# Editing a minibinder against an archaeal nucleotidyltransferase domain protein

The target was a nucleotidyltransferase domain-containing protein from Archaea, and the sequence used may represent just one domain. Its binding site joined an N-terminal loop and the following helix to a surface formed by residues near the C-terminus.

Target sequence: MCLYAWEGVKLISQVHPLIFEAEYNRRKEILKDKNLAVMLNDFKNTLKSKCYMLLIFGSYAKKTQTKNSDIDLMFIVPDGKEELFEKDVHRAAKSLPLSIHELVFSEKQFLEMVDAKKSNVGQEALKNNIILYGIETYYEMI

Starting 85-residue minibinder: NPPSPDFLGKDGRPAEVTITLRENGKRQVIFRFSNLDTEHPKLKELRKRLLKKAKRIFENLFGYPPTKVTVEQKGDELTVTIQLQ

A model of the two together, with the target as the first chain:
């Protein structure tokens, strides 16, 4: 179990249960795609850390993907862990027979992108994502 | 562990948020943050954080930034109301 959100967050918020149910259903629906389900299972089994959030965004989250589309992934990790995690996820992603575009940010980096005035990938992911891992932690972070 | 300086709940209990969608008349999303420690030394700063959190959750849920936002505090409850387009 990842405890990073509990140690870093001092306001404990409870998101309305129907919102979490909707997020679980959205994850369940997108994981009917066999390639994504295998990918997620492989990450869970091979990444050295279990302390991360994983969003899918871009065309797959918008349901506009083609066979030539990259799978856009955003990992959000505890501050200070991004460099080690990035190396680990890069290695794991290369072993998969999938066209993956993986991005790794710390919590602080993600929130800075969300709050920035200029458009960026963090704002894109905030507006249109499906949370593959860490639903409750993501909502506590934002 | 002891509560950190950012802990907004009182009596050792966390502050709570409920989110309600209203569809009668104007469509709106209502965030109610309850059990706030109104004697918190950083209450004003932390209220700004709660407003920011409501806006981020709204944007994540609906895919666009909120534009019509009202904020009201009554006692230990802060209410953020956001109009849907």
């Amino acid at each position: 179990m990842c405890l990073y959100a509990w140690e870093g967050v001092k306001l404990i918020s409870q998101v309305h249960p129907l919102i979490f149910e909707a997020e679980y259903n959205r994850r369940k629906e997108i994981l009917k795609d066999k390639n994504l389900a295998v990918m997620l299972n492989d990450f869970k089994n091979t990444l050295k850390s279990k302390c991360y959030m994983l969003l899918i965004f871009g065309s797959y989250a918008k349901k506009t993907q083609t066979k030539n589309s990259d799978i856009d992934l955003m990992f959000i990790v505890p501050d200070g862990k991004e460099e080690l995690f990035e190396k680990d996820v890069h290695r794991a992603a290369k072993s998969l027979p999938l066209s993956i575009h993986e991005l790794v940010f710390s919590e602080k980096q993600f929130l800075e992108m969300v709050d920035a005035k200029k458009s960026n990938v963090g704002q894109e992911a905030l507006k249109n994502n499906i949370i593959l891992y860490g639903i409750e932690t993501y909502y506590e972070m934002i | 562990n002891p509560p950190s300086p950012d802990f907004l709940g009182k009596d050792g209990r966390p502050a709570e948020v409920t989110i309600t969608l209203r569809e009668n008349g104007k469509r709106q999303v209502i965030f109610r943050f309850s059990n706030l420690d109104t004697e918190h030394p950083k209450l004003k700063e932390l209220r700004k954080r709660l407003l920011k959190k409501a806006k981020r959750i709204f944007e994540n849920l609906f895919g666009y930034p909120p534009t019509k936002v009202t904020v009201e505090q009554k006692g230990d409850e802060l209410t953020v109301t956001i109009q849907l387009q």

All structures and effects on binding described here were computed rather than measured.

In the starting complex, the binder's first helix made most of the contacts. Its K52 and R56 formed salt bridges with target D115, while K53 and R56 hydrogen-bonded to the target's C-terminal backbone. Binder I57 and L61 lay against target Y139, and binder E59 and N60 met target L126. Outside the helix, binder F7, P14 and I19 rested on target K10, I12 and I19, respectively. Each mutant was compared with the parent sequence, meaning the best design up to that point.

## S4Y+E59Q

The S4Y+E59Q mutant underperformed the parent sequence in predicted binding. Neither serine nor tyrosine at binder loop position 4 made lasting contact. In the helix, Q59 stayed against target L126 but left K127, perhaps because a neutral amide attracts lysine less than a carboxylate does. The contact between binder I19 and target I19 also disappeared, as did the salt bridge from binder K52 to target D115. The edits were dropped.

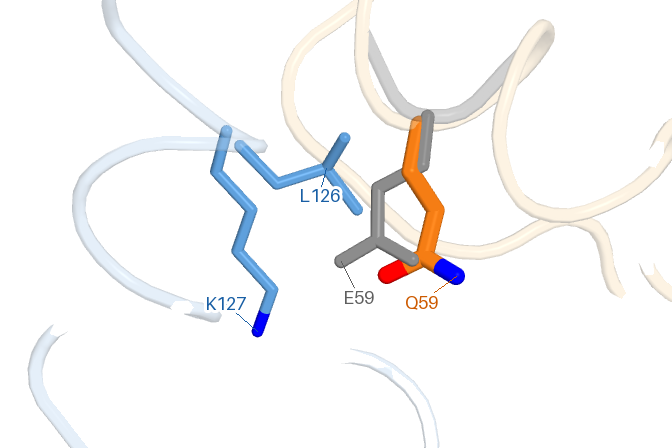
Binder edit E59Q beside target L126 and K127, with the old side chain in gray, the new one in orange and target residues in blue. Dashes in these pictures mark polar contacts in a single prediction; the text goes by what most predictions agree on, which may be fewer bonds.

## V17L+N60Q

The V17L+N60Q mutant looked like an improvement in the prediction. On the binder's first strand, V17 had only grazed target S13, Q14 and V15, whereas L17 sat against target L11 and paired its backbone with K10.

Binder N60 had hydrogen-bonded to target N129, Y138 and Y139. Q60 kept the bond to N129 and leaned on Y139, while bonding to target E23 and, through its backbone, R26. Glutamine's extra methylene plausibly let the amide span the two halves of the site, although the edits were not tested separately. Both were carried forward.

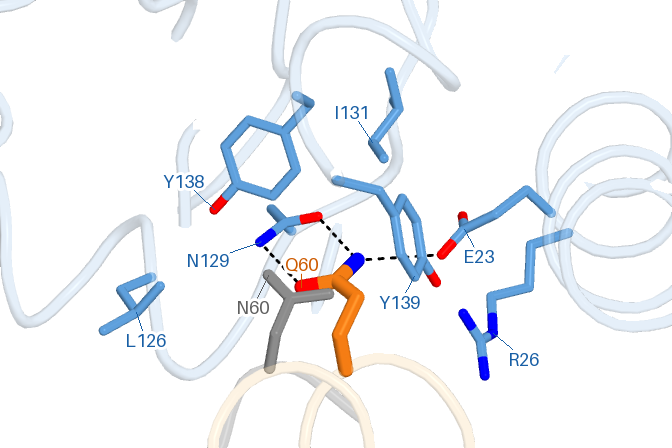
Binder edit N60Q among target E23, R26, N129, Y138 and Y139.

## P5L+D6N+A15I+E59Q

With P5L+D6N+A15I+E59Q, the binder was predicted to grip the target better. Its loop residue I15 retained alanine's backbone hydrogen bonds to target G8 and K10 and added contact with V9, a natural partner for a branched hydrocarbon. Binder L5 stayed clear of the target, N6 began to brush target W6, and Q59 skimmed K127 as glutamate had. Binder R56 also gained contact with target L126. The added nonpolar contact may have helped, and all four edits entered the parent sequence.

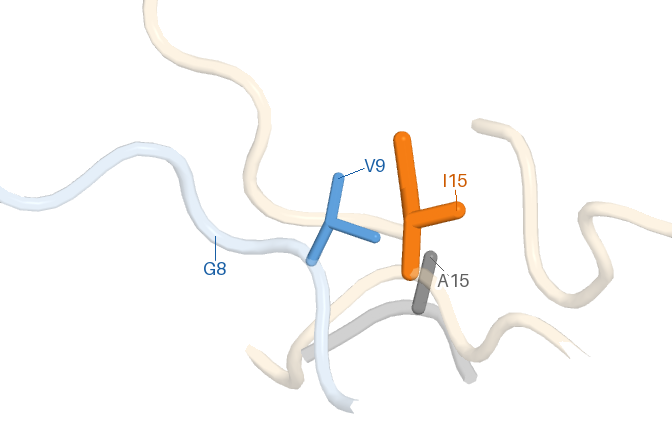
Binder edit A15I beside target G8 and V9.

## N1Q+F7K+I19M+Q60Y

The computed effect of N1Q+F7K+I19M+Q60Y on binding was unfavorable. Binder Y60 spread over target R26, I131, Y138, Y139 and I142 and still bonded to N129, but lost the hydrogen bond to E23. Binder M19 sat more loosely on target V15 and L18 than isoleucine had. The loop edits removed binder N1's contact with target K108 and F7's glancing contact with G8. The aromatic ring's broader footprint apparently did not repay these losses, and the parent sequence stood.

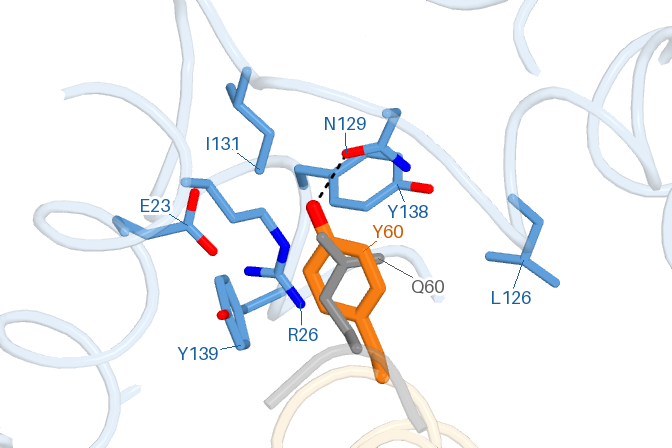
Binder edit Q60Y among target E23, R26, N129, I131, Y138 and Y139.

## F7S+T18S+L46A

Comparing F7S+T18S+L46A with the parent sequence, the predicted advantage went to the mutant. On the binder strand, S18 settled against target I12, which threonine had only brushed. Binder S7 gave up a faint contact with target G8, and helix position 46 remained off the interface.

Nearby, binder S4 and the backbone of L5 gained hydrogen bonds to target E7, and L5 met G8. Removing the bulky phenylalanine may have let this loop approach more closely, but no single edit could be credited. All three were kept.

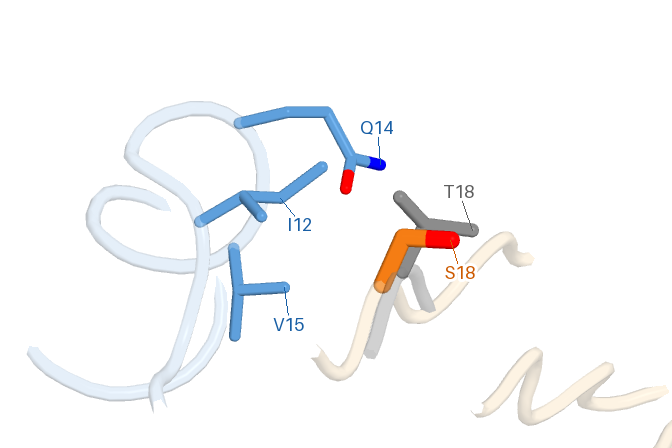
Binder edit T18S beside target I12, Q14 and V15.

## R49P+Q60D

Given R49P+Q60D, predicted binding dropped sharply. The mutant could not be placed reliably on the target, so only the old contacts offered clues. Binder R49 had formed a salt bridge with target E7, and proline would remove that charge and probably distort the helix. Aspartate at binder position 60 would put a negative charge near target E23, where glutamine had supplied a hydrogen bond. Neither edit was retained.

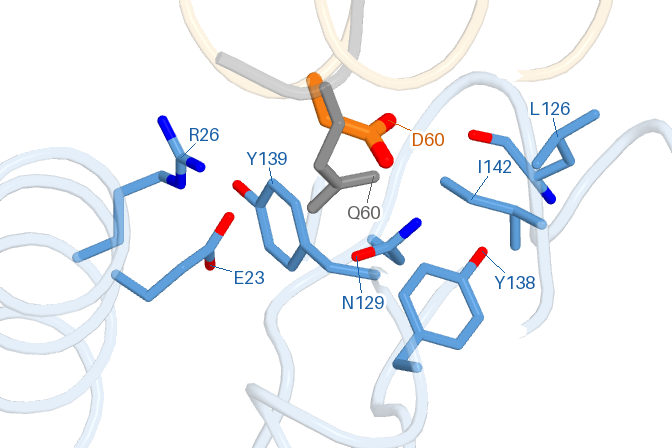
Binder edit Q60D, superimposed on the parent's pose, with target E23, R26, N129 and Y139.

## S4E+L17V+I19L

The S4E+L17V+I19L mutant fell short of the parent sequence in modelled binding. Binder V17 kept all of leucine's partners, and L19 still covered target V15 and L18, though its backbone bond to Q14 was gone. Binder E4 lost serine's hydrogen bond to target E7, possibly through charge repulsion, and neighboring binder residues L5 and N6 shed contacts with the target loop. The mutant was set aside.

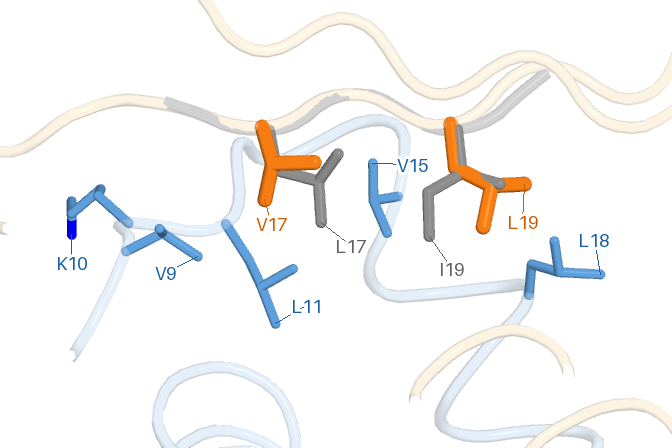
Binder edits L17V+I19L along target V9, K10, L11, V15 and L18.

## N6H+E16A

The N6H+E16A mutant looked like a step backward in the calculation. Binder N6 had hydrogen-bonded to the backbone of target W6 and G8, and binder E16, on the strand, had lain against target I12. Neither replacement held a contact, and binder S4 and L5 lost their bonds to target E7. A compact amide probably fitted this stretch of backbone better than a histidine ring, while alanine seemed too short to reach I12. The parent sequence was unchanged.

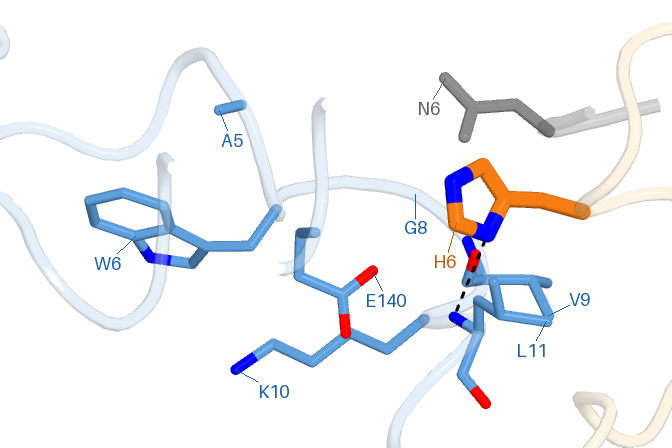
Binder edit N6H near target W6, G8, V9 and K10.

## R56F+Q59N+Q60S+L61M

With R56F+Q59N+Q60S+L61M, the binder was expected to grip the target far less well. No dependable bound arrangement emerged. Phenylalanine could not reproduce binder R56's salt bridge to target D115 or its side-chain hydrogen bonding, and serine was probably too short to link target E23 and N129 as Q60 had. Binder L61 had also occupied a hydrophobic patch, whereas Q59 had been marginal. These helix edits could not be disentangled, and all were discarded.

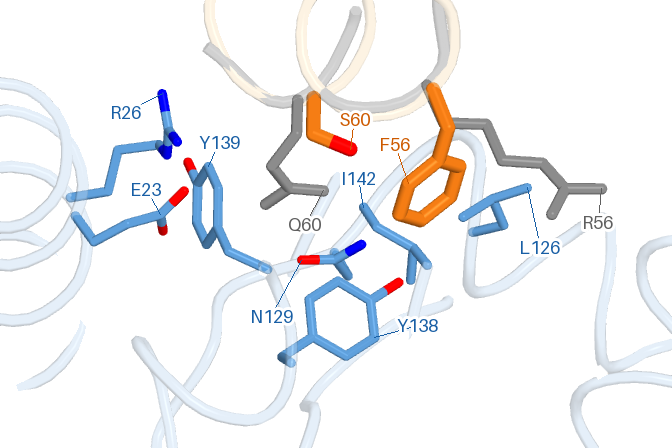
Binder edits R56F+Q60S, superimposed on the parent's pose, with target E23, L126, N129, Y139 and I142.

## L17I+Q60N

The predicted effect of L17I+Q60N was strongly unfavorable. Binder N60 returned to its original hydrogen bonds with target N129, Y138 and Y139, giving up E23 and R26. On the strand, binder I17 kept target L11 and its backbone pairing with I12, but lost V9 and the pairing with K10. The result supported the idea that reaching E23 mattered more than bonding to the tyrosines, although the strand edit may have contributed. The parent sequence was retained.

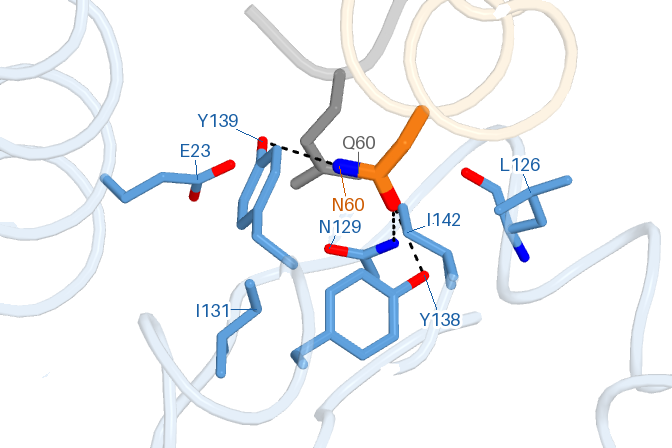
Binder edit Q60N among target E23, L126, N129, Y138 and Y139.

## Q59Y+Q60E+L61Y

Between Q59Y+Q60E+L61Y and the parent sequence, the computed advantage lay heavily with the parent. The modelled complex was too uncertain to read. Glutamate resembles binder Q60 in shape but lacks its side-chain hydrogen-bond donor and would be expected to repel target E23. Tyrosine may also have crowded the space binder L61 had filled between target L18, I19 and Y139. Binder Q59 had little contact to lose. None of the edits was kept.

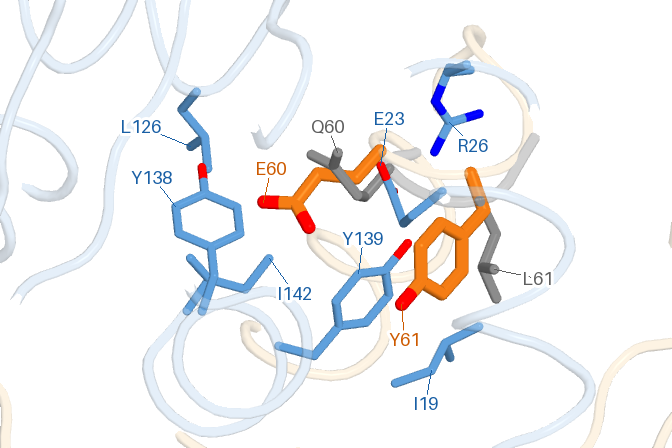
Binder edits Q60E+L61Y, superimposed on the parent's pose, with target I19, E23, R26 and Y139.

## K52E+K53E+L61M

Predicted binding fell steeply with K52E+K53E+L61M. The binder found no convincing position on the target. Its K52 had paired with target D115, and K53 had bonded to the backbone of target E140 and M141. Carboxylates are poor partners for an aspartate or for backbone carbonyls, so charge reversal was a likely cause, although the loss of leucine's branched shape at binder position 61 could also have mattered. The edits were rejected.

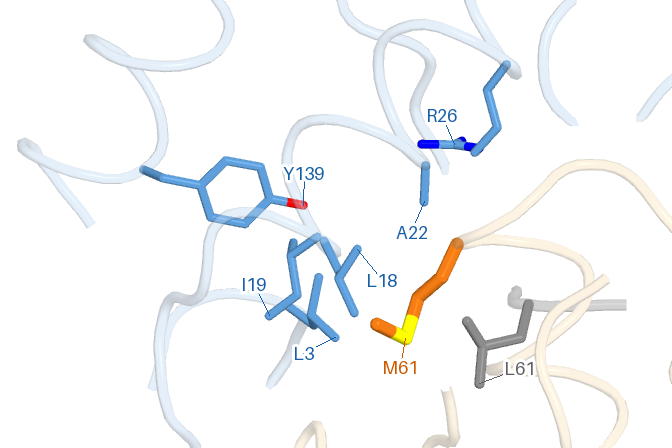
Binder edit L61M near target L18, I19, A22, R26 and Y139.

## L5K+R56I

The L5K+R56I mutant trailed the parent sequence in predicted binding. Binder I56 preserved contact with target L126 and I142, but lost the salt bridge to D115 and the hydrogen bonds to the backbone of V114 and I142. It seemed to replace only the hydrocarbon part of arginine. In the loop, binder K5 traded target E7 and G8 for W6, and binder S4 and N6 lost their hydrogen bonds. The parent sequence stayed in place.

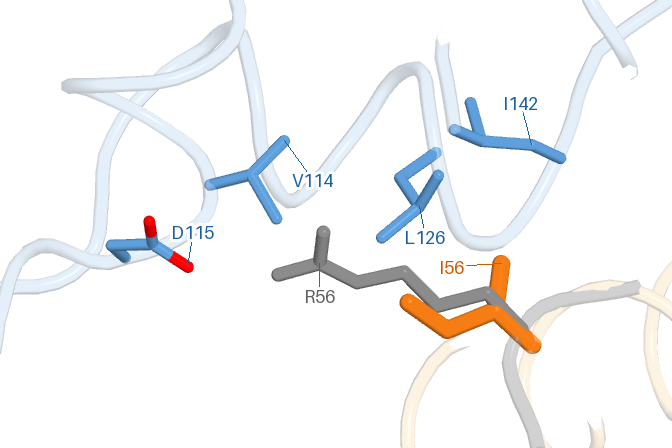
Binder edit R56I among target V114, D115, L126 and I142.

## S4R+L17I+R49K+Q60H

As modelled, S4R+L17I+R49K+Q60H looked like a setback. Binder H60 still hydrogen-bonded to target E23 but no longer to N129, and binder K49 merely approached target E7, where arginine had made a salt bridge. Binder R4 lost serine's hydrogen bond to E7 and gained a salt bridge to target E107, apparently without making up the difference. Here binder I17 kept all of leucine's contacts, so isoleucine did not necessarily disturb the strand pairing. The edits were not carried forward.

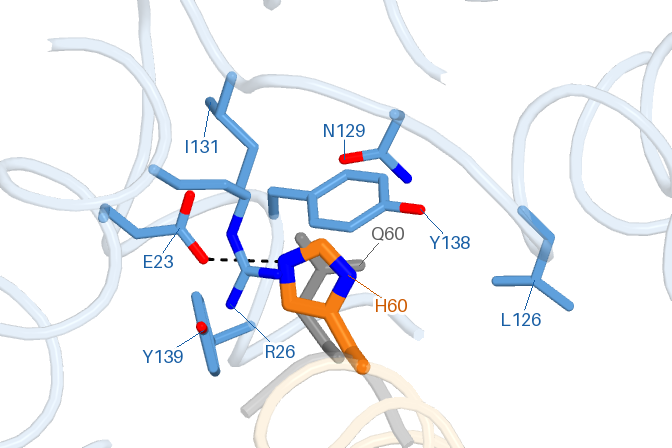
Binder edit Q60H among target E23, R26, N129 and Y139.

## L5V+I19K+R56K+L61V

With L5V+I19K+R56K+L61V, the predicted grip on the target was much weaker. There was no trustworthy complex to inspect. Lysine at binder position 19 would bring a charge against hydrophobic target V15 and L18, while K56 would keep arginine's charge without its reach or spread of donors. The valines would shorten binder side chains that had met target G8 and the patch around Y139. Any of these could have contributed, and the mutant was dropped.

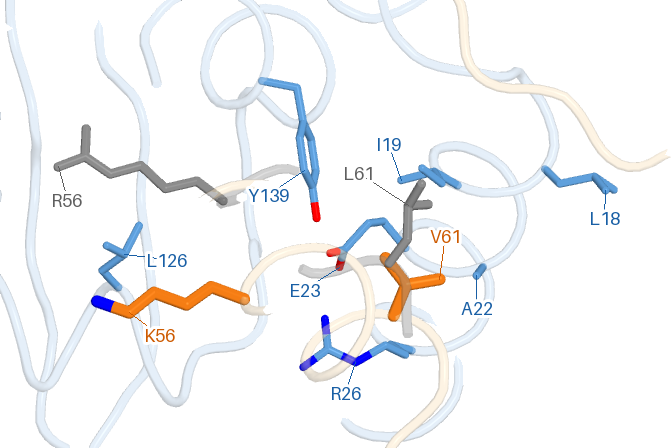
Binder edits R56K+L61V near target L18, I19, L126 and Y139.

## F33V+R49K+Q59W+Q60R

The modelled effect of F33V+R49K+Q59W+Q60R was very unfavorable. Binder R60 formed a salt bridge with target E23 and bonded to N129, but its charge sat close to target R26, which probably offset the attraction. On the binder's second strand, V33 lost phenylalanine's contact with target V9. Binder K49 let go of target E7, W59 found no partner, and R56 came away from target V114. The parent sequence stood.

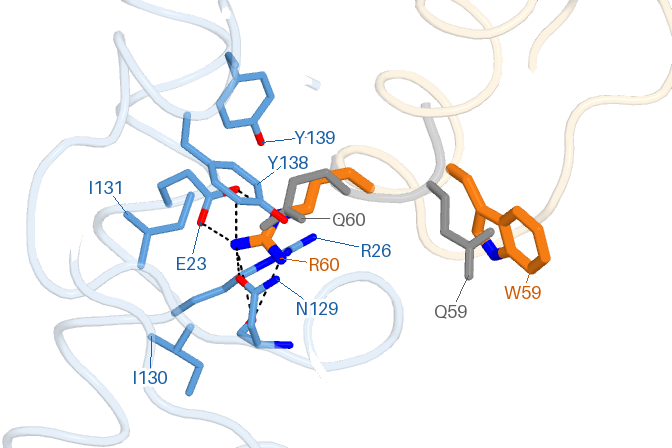
Binder edits Q59W+Q60R near target E23, R26, N129, I131 and Y139.

## S4R+I19S+L21M

Given S4R+I19S+L21M, computed binding declined. On the binder strand, M21 maintained leucine's contact with target L18, but S19 only skimmed Q14, V15 and L18. A small polar side chain presumably covered this largely hydrophobic surface less well than isoleucine. Binder R4 lay against target E7 without serine's hydrogen bond, and binder L5 and N6 lost bonds to the target loop. These edits were not kept.

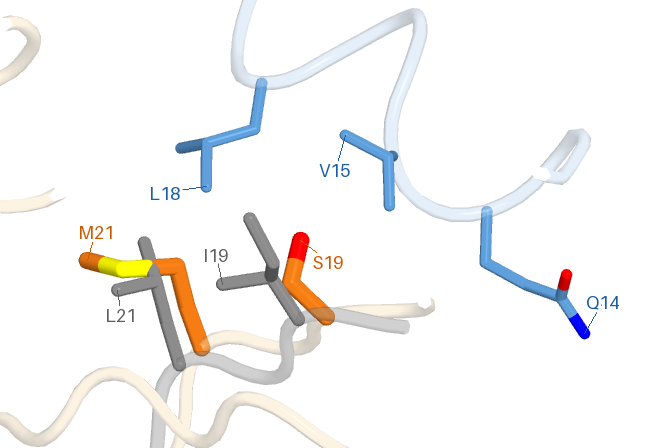
Binder edits I19S+L21M beside target Q14, V15 and L18.

## The final design and what the predictions favored

The best design carried V17L+N60Q, then P5L+D6N+A15I+E59Q, and then F7S+T18S+L46A. It was predicted to bind far better than the starting minibinder, and its interface was modelled with confidence.

Final sequence: NPPSLNSLGKDGRPIELSITLRENGKRQVIFRFSNLDTEHPKLKEARKRLLKKAKRIFQQLFGYPPTKVTVEQKGDELTVTIQLQ

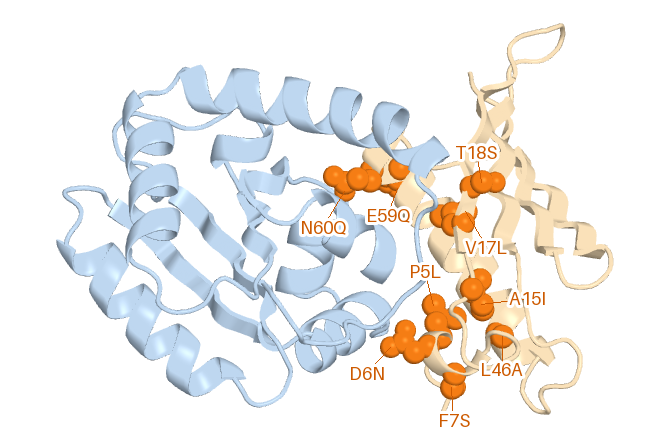
The whole final complex, with the target in pale blue, the binder in pale orange and side chains that differ from the start as orange spheres.

Every mutant combined edits, so preferences at single positions remained inferences. On the binder helix, the predictions favored glutamine at position 60, a neutral amide long enough to link target E23 and N129. They favored arginine at binder position 56 for target D115 and the nearby backbone, supported by binder R49, K52 and K53 facing target E7, D115 and the C-terminal backbone, respectively. Binder I57 and L61 supplied aliphatic cover around target Y139.

Along the target's N-terminal segment, the predictions favored backbone pairing with K10 and I12, flanked by hydrophobic side chains. Binder I15, L17 and F33 covered the patch formed by target V9 and L11, while binder I19 and L21 covered that of V15 and L18. Small polar residues, serine and asparagine, suited binder positions 4 and 6 beside target W6 to G8.

The changes to avoid, as far as the predictions showed, were acids or proline in place of the helix's basic residues, charged or small polar residues at binder position 19, and the tested replacements for binder R56, Q60 and L61, even conservative ones.